# Fitting a helical minibinder to a lipocalin-like domain

An exposed patch of nonpolar side chains, bordered by charges and backbone groups, poses a double problem. A binder must cover the greasy surface without crowding it, while leaving polar groups with either water or a partner. Here the patch belongs to a bacterial lipocalin-like domain-containing protein, and a 93-residue minibinder meets it with two helices and their connecting loop.

Target sequence: MARVNILNEVSNGTSGEWKLCFQWCEYVYDDGSTENGYRFIWRKPDNTLQAARGQARIPSFEDMQELILLATRDGWLITVEKKLL

Starting binder: MSEEEIERLRRRVRRIIRRIMDREHELVKRLLKVMYDIEPASAEQLAGFVDKHLKILKEMLKENYGGYLSEEEFDRFIEELRERLMEEVRKLF

Computed backbone of the complex, before any changes:
């Protein structure tokens, strides 16, 4: 079990509802090692994370695609360097 | 402003974009593997994702570097990456 730092997130729900989230995370292990990874996870209506054992259930490919494309548009999935002057 | 300075900037932009393309190849390769593990993902669904992702990437590149390169140059970078990613899709099946 690793401690998980959430670095970036998008979701497809509205406030006060269950939301499927797509996150870029840092996993920190007891030996001090780290690794980064993407995950899908649910947030409850109160915005707290739903505990999960493994990958969250994703209702459809369209939900998965929508979330990843939102991350792309948010710019943390794609990093484009600032304009040169 | 000298034409030498302009061409130096253009070469720098091309180098930056090539780095972005290599990073995007590795990133999207990882995402394709994630999506492949989710039923009912198909080769057609993954190819569609690649095209949608690349459309966004092209828009972002043009927003940041549109004054330095022609539309045709952006299209070439994107098409080269697309070919690499479609090979990654095929490898999954």
């Amino acid at each position: 079990m690793a401690r998980v730092n959430i670095l970036n997130e998008v979701s497809n729900g509205t406030s006060g509802e269950w939301k499927l989230c797509f996150q870029w995370c840092e996993y920190v292990y007891d030996d001090g090692s780290t690794e980064n990874g993407y995950r899908f996870i649910w947030r409850k209506p109160d915005n707290t994370l739903q505990a999960a054992r493994g990958q969250a259930r994703i209702p459809s490919f369209e939900d998965m695609q929508e979330l990843i494309l939102l991350a792309t548009r948010d710019g943390w999935l794609i990093t484009v360097e600032k304009k040169l002057l | 402003m000298s034409e030498e300075e302009i061409e130096r900037l253009r070469r720098r932009v091309r180098r930056i974009i090539r780095r972005i393309m290599d990073r995007e190849h590795e990133l999207v390769k990882r995402l394709l593997k994630v999506m492949y593990d989710i039923e009912p993902a198909s080769a057609e669904q993954l190819a569609g994702f690649v095209d949608k992702h690349l459309k966004i990437l092209k828009e972002m590149l043009k927003e940041n570097y549109g004054g330095y390169l022609s539309e045709e140059e952006f299209d070439r970078f994107i098409e080269e990456l697309r070919e690499r990613l479609m090979e990654e899709v095929r490898k999954l099946f």

All structures and outcomes are computed rather than measured, with each mutation's effect inferred from how a model rates the predicted interface. Target residues are always labelled as such, and all others belong to the binder.

## The two helical faces

The binder bearing L31F/G48L is predicted to underperform the starting design. L31, in helix 1, originally sits against target Y38, I68 and L77, while G48, in helix 2, only grazes target Q65. Both mutations add bulk and could crowd the interface, but the model cannot place the variant reliably, and neither can be blamed alone.

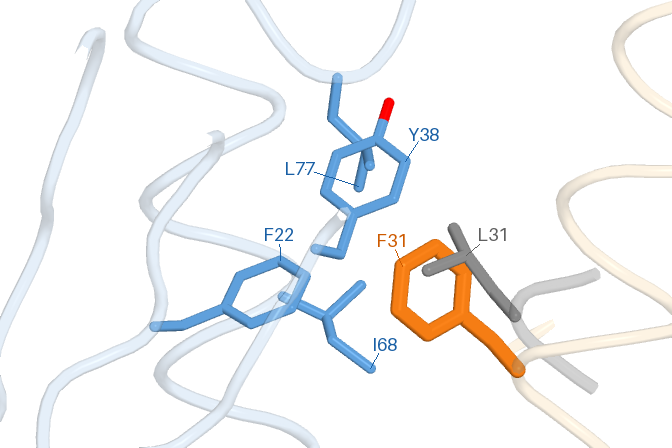
L31F beside target F22, Y38, I68 and L77, with the old side chain gray, the new one orange and target residues blue. Throughout, dashed lines are the polar contacts of just the one model drawn; some don't hold up in repeat predictions, and the text doesn't count them.

From what the model says, H53K/M60F likely diminishes binding relative to the start. In helix 2, H53 hydrogen-bonds to target T72 and touches target I78, while M60 covers target I78 and V80. The variant has no dependable pose. Trading a compact polar ring for a charged chain, or a flexible chain for a rigid ring, might each spoil the fit.

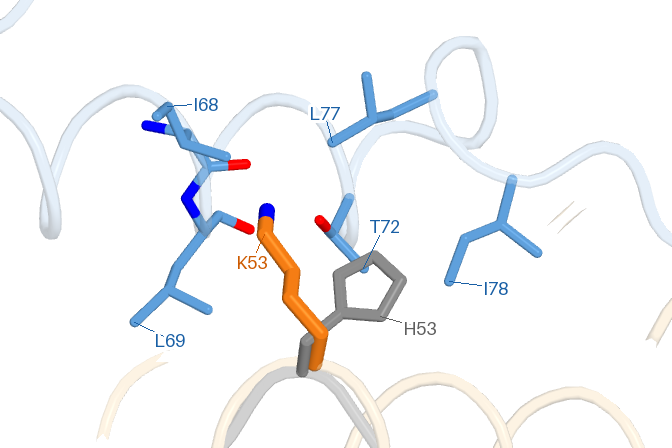
H53K laid onto the earlier design's pose, with target I68, L69, T72, L77 and I78.

## The connecting loop and helix 1

The A41L variant's affinity is estimated to be lower than that of the starting design. The small loop residue A41 rests on target F61. Leucine offers more nonpolar surface, yet its placement is uncertain, so perhaps it projects too far for this corner.

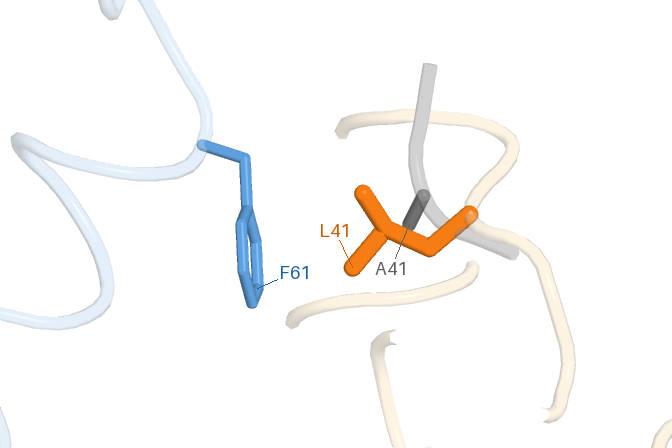
A41L beside target F61.

With I16Y in place, predicted binding is about the same as for the start. In helix 1, I16 only brushes target E81, whereas tyrosine lies against target K83. Q45 also gains a hydrogen bond to target E62. These polar partners may be just as well served by water, and the mutation is not kept.

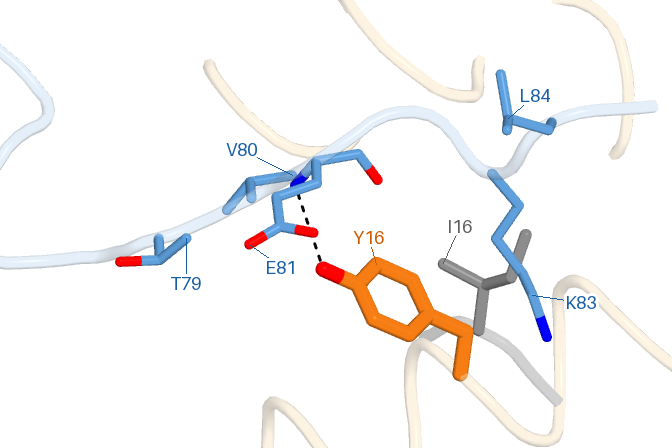
I16Y with target T79, V80, E81, K83 and L84.

Variant A41P brings a large predicted gain in affinity and becomes the best design so far. Proline rests on target F61 as alanine does, while R30 gains contact with target Y38 and F49 with target Q65. Its compact ring restricts the backbone, so it plausibly steadies the loop and seats both helices without the reach of leucine.

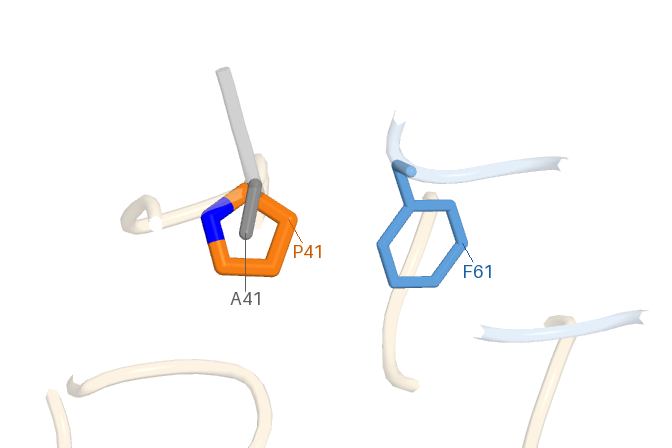
A41P beside target F61.

If we introduce I16V/M35D into the A41P design, the model predicts much looser binding. V16 touches target E81 and L85, but D35 abandons methionine's contacts with target F61, M64 and I68 and merely skims target Q55. Other helix 1 contacts shift, with R30 letting go of target N36 and Y38. The cost of burying a carboxylate in a nonpolar patch is a likely cause, though M35D is not tested alone.

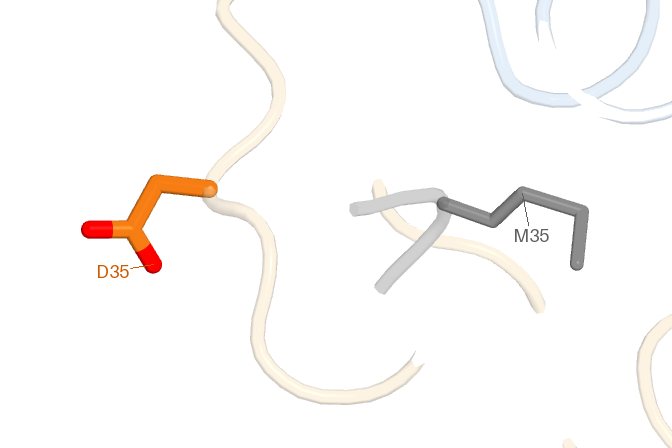
M35D, with the old binder laid onto the new pose.

## Helix 2 and the edges of the site

The binder bearing L9I/K52R is predicted to underperform the best design so far. Position 9, early in helix 1, still touches target L85. In helix 2, R52 keeps lysine's contact with target L69 and adds a salt bridge to target E66. These contacts do not explain the loss, a reminder that a new salt bridge guarantees nothing.

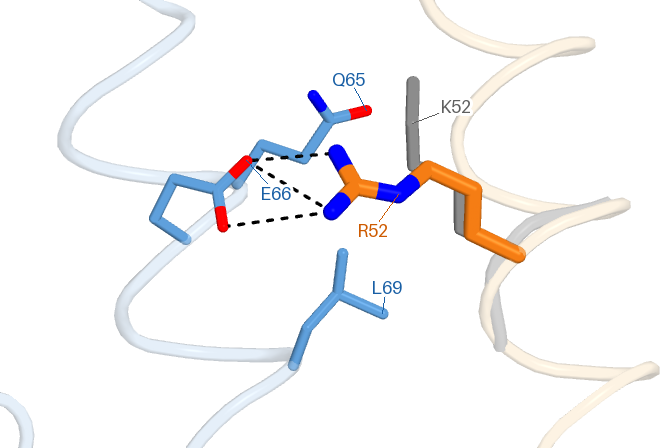
K52R with target Q65, E66 and L69.

According to the model, L61P likely diminishes binding sharply. L61 lies against target V80, and the variant cannot be placed with confidence. Proline lacks the amide hydrogen that a helical hydrogen bond needs, so a residue that suits the loop probably distorts helix 2.

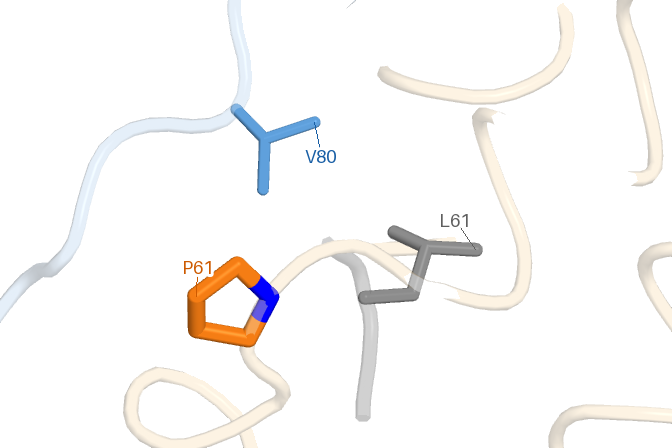
L61P laid onto the earlier design's pose, with target V80.

The F49L variant's affinity is estimated to be far lower than that of the best design so far. From helix 2, F49 spreads across target Q65, I68 and L69, and its backbone hydrogen-bonds to target Q65. Leucine yields no reliable pose. Being hydrophobic is apparently insufficient here, and the broad, flat ring may be what spans this part of the target helix.

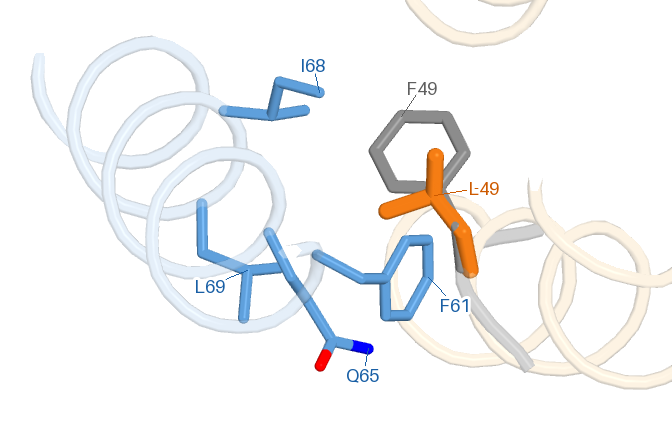
F49L with target F61, Q65, I68 and L69.

With R30M/I56Y in place, modelled binding is much weaker than for the best design so far. R30, in helix 1, lies along target W24 and Y38 and hydrogen-bonds to the backbone of target N36. I56, in helix 2, meets target T72 and R73. Methionine cannot donate that bond and tyrosine may be too large, but the pose is uncertain and their effects cannot be separated.

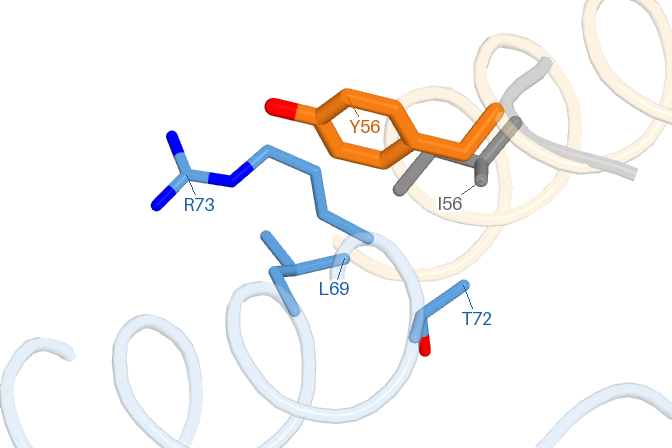
I56Y with target L69, T72 and R73.

## Around target Y38, T72 and L77

Variant L9P/L27E comes out level with the best design so far in predicted affinity and is not kept. P9 retains little of leucine's contact with target L85. In helix 1, E27 exchanges packing against target Y38 and L77 for a hydrogen bond to target Y38. This suggests that position 27 can do without a large hydrophobe, and that early helix 1 is more forgiving of proline than position 61.

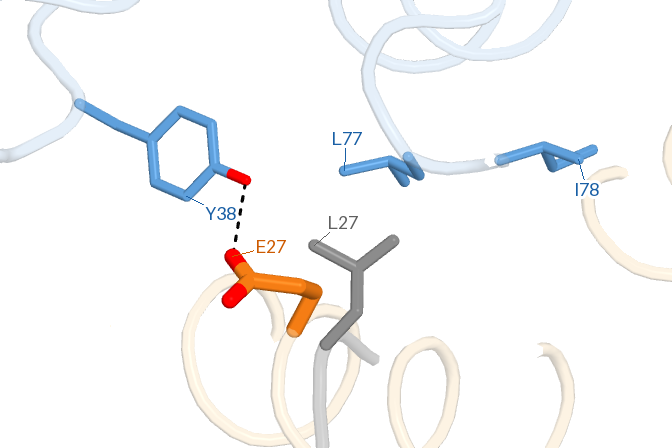
L27E with target Y38, L77 and I78.

If we introduce I56V, we can expect much looser binding. Valine still touches target T72 but no longer reaches target R73, and R30 loses its contact with target Y38. Only one carbon is removed, so isoleucine's extra reach seems to help seat the binder as a whole.

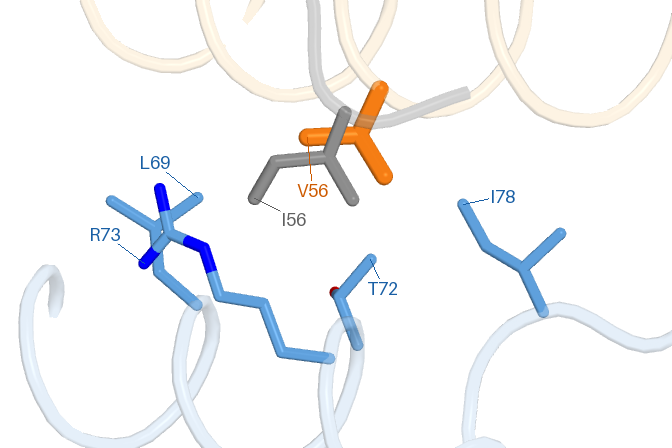
I56V with target L69, T72, R73 and I78.

The binder bearing L31F is predicted to underperform the best design so far, which is still A41P. The ring keeps leucine's contacts with target Y38 and I68 and adds target F22 and L77, while R23 gains a hydrogen bond to target T79. However, R30 parts from target N36 and Y38, and L9 from target L85. The larger residue may win local contacts by displacing helix 1.

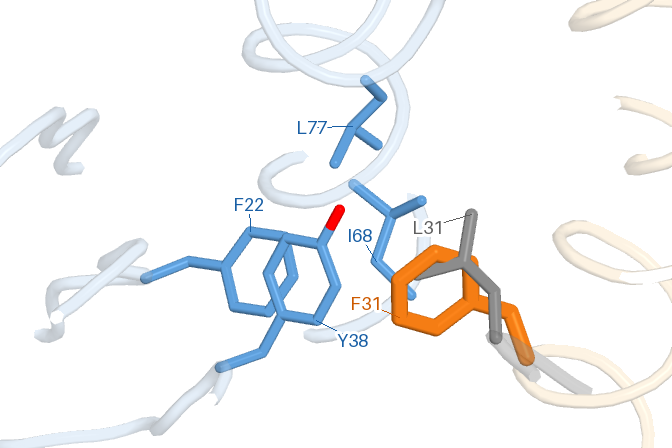
L31F with target F22, Y38, I68 and L77.

From what the model says, E24Q/L27V likely enhances binding, and both mutations join A41P in the best design so far. In helix 1, Q24 keeps the contact with target I78 and adds a hydrogen bond to the backbone of target L77. V27 largely withdraws from target Y38 and L77, and L31 trades target I68 for target F22. Unlike a charged glutamate, glutamine can donate to a backbone carbonyl. That is an appealing explanation, but the smaller valine could contribute too.

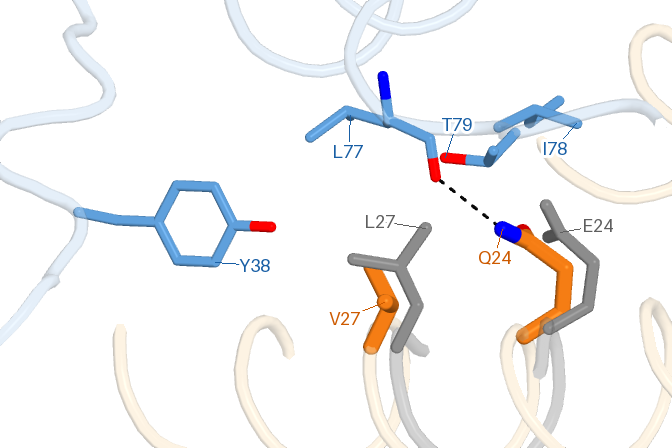
E24Q/L27V with target Y38, L77, I78 and T79.

## Along the target helix and its flanks

The P41Y/N64L variant's affinity is estimated to be far below that of the best design so far. It replaces the loop proline on target F61 and the helix 2 asparagine on target V80, and no trustworthy pose results. A preference for compact residues at position 41 would fit both this and A41L, although N64L may share the blame.

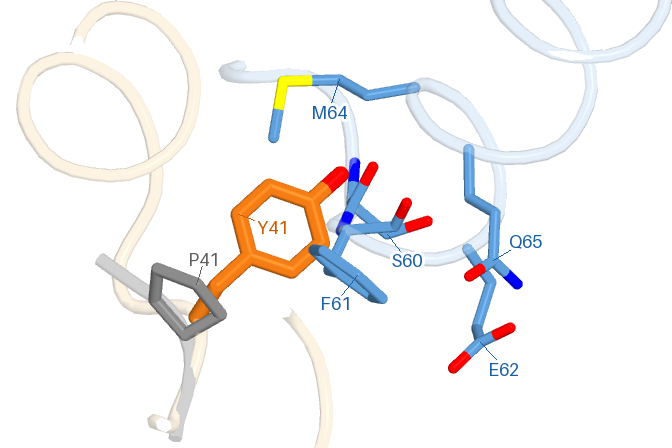
P41Y laid onto the earlier design's pose, with target S60, F61, E62, M64 and Q65.

With H53K in place, predicted binding is much weaker than for the best design so far. Histidine both rests against target T72 and hydrogen-bonds to it, whereas the lysine variant has no clear placement. This time the mutation is isolated. Lysine can also donate hydrogen bonds, so the trouble probably lies in its shape or its charge.

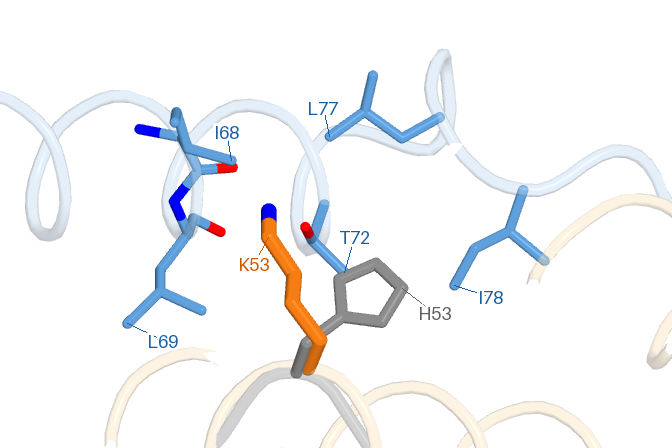
H53K laid onto the earlier design's pose, with target I68, L69, T72, L77 and I78.

Variant V34L/F93Q gives a predicted gain in affinity, and both mutations are carried forward. In helix 1, V34 scarcely reaches target F40, but leucine lies against both target Y38 and F40. L31 regains target I68, though L46 leaves target F61. Position 93, at the chain's end, makes no lasting target contact in either form. Better coverage of the aromatic strand is the likelier cause, although no variant isolates it.

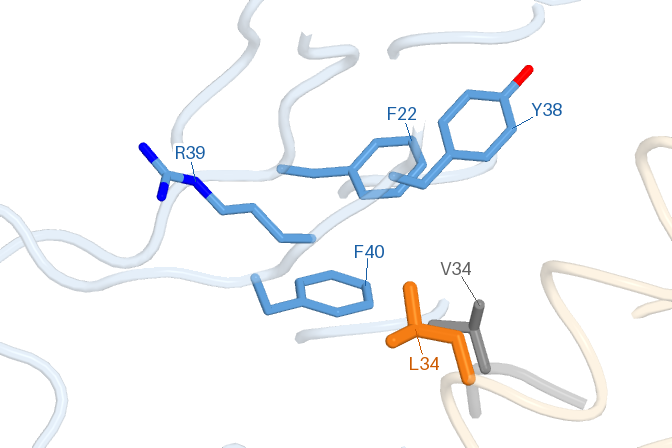
V34L with target F22, Y38, R39 and F40.

If we introduce K52R/Y68Q, computed binding holds steady, and the pair is not kept. R52 again adds a salt bridge to target E66 while staying on target L69. Further along helix 2, Q68 gives up tyrosine's contact with target L84, and R12 and Y65 also lose contacts there. Gains and losses may cancel, or each may matter little.

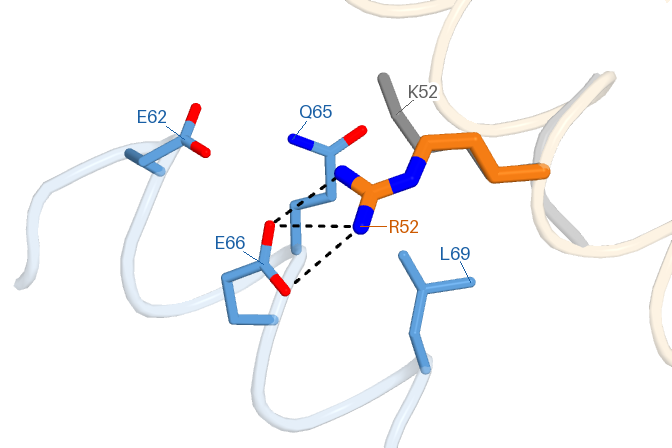
K52R with target E62, Q65, E66 and L69.

## The whole interface

The best design overall carries E24Q/L27V/V34L/A41P/F93Q and is predicted to bind far better than the start.

Its sequence: MSEEEIERLRRRVRRIIRRIMDRQHEVVKRLLKLMYDIEPPSAEQLAGFVDKHLKILKEMLKENYGGYLSEEEFDRFIEELRERLMEEVRKLQ

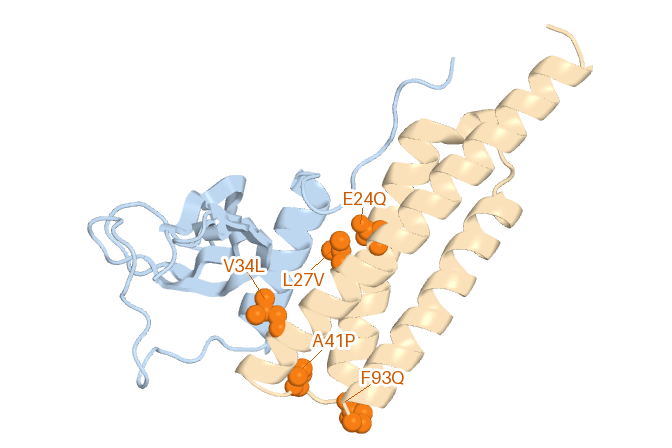
The whole final complex, with the target pale blue, the binder pale orange and side chains that differ from the start as orange spheres.

The predictions favor a closely sized, mostly nonpolar face against the target helix running from F61 to R73. Single mutations give the clearest guidance: proline at binder position 41 against target F61, an aromatic ring at 49, histidine at 53 to bond with target T72, isoleucine over valine at 56, and leucine over phenylalanine at 31.

Paired mutations add more tentative preferences: a nonpolar residue at 35, leucine at 34 to cover target Y38 and F40, and a neutral hydrogen-bond donor at 24 alongside valine at 27. Tyrosine at 16 and a salt bridge from 52 show no clear benefit. The predictions argue against charge in the nonpolar patch, long or bulky side chains at 41, proline at 61 within helix 2, and even modest trimming at 49 or 56.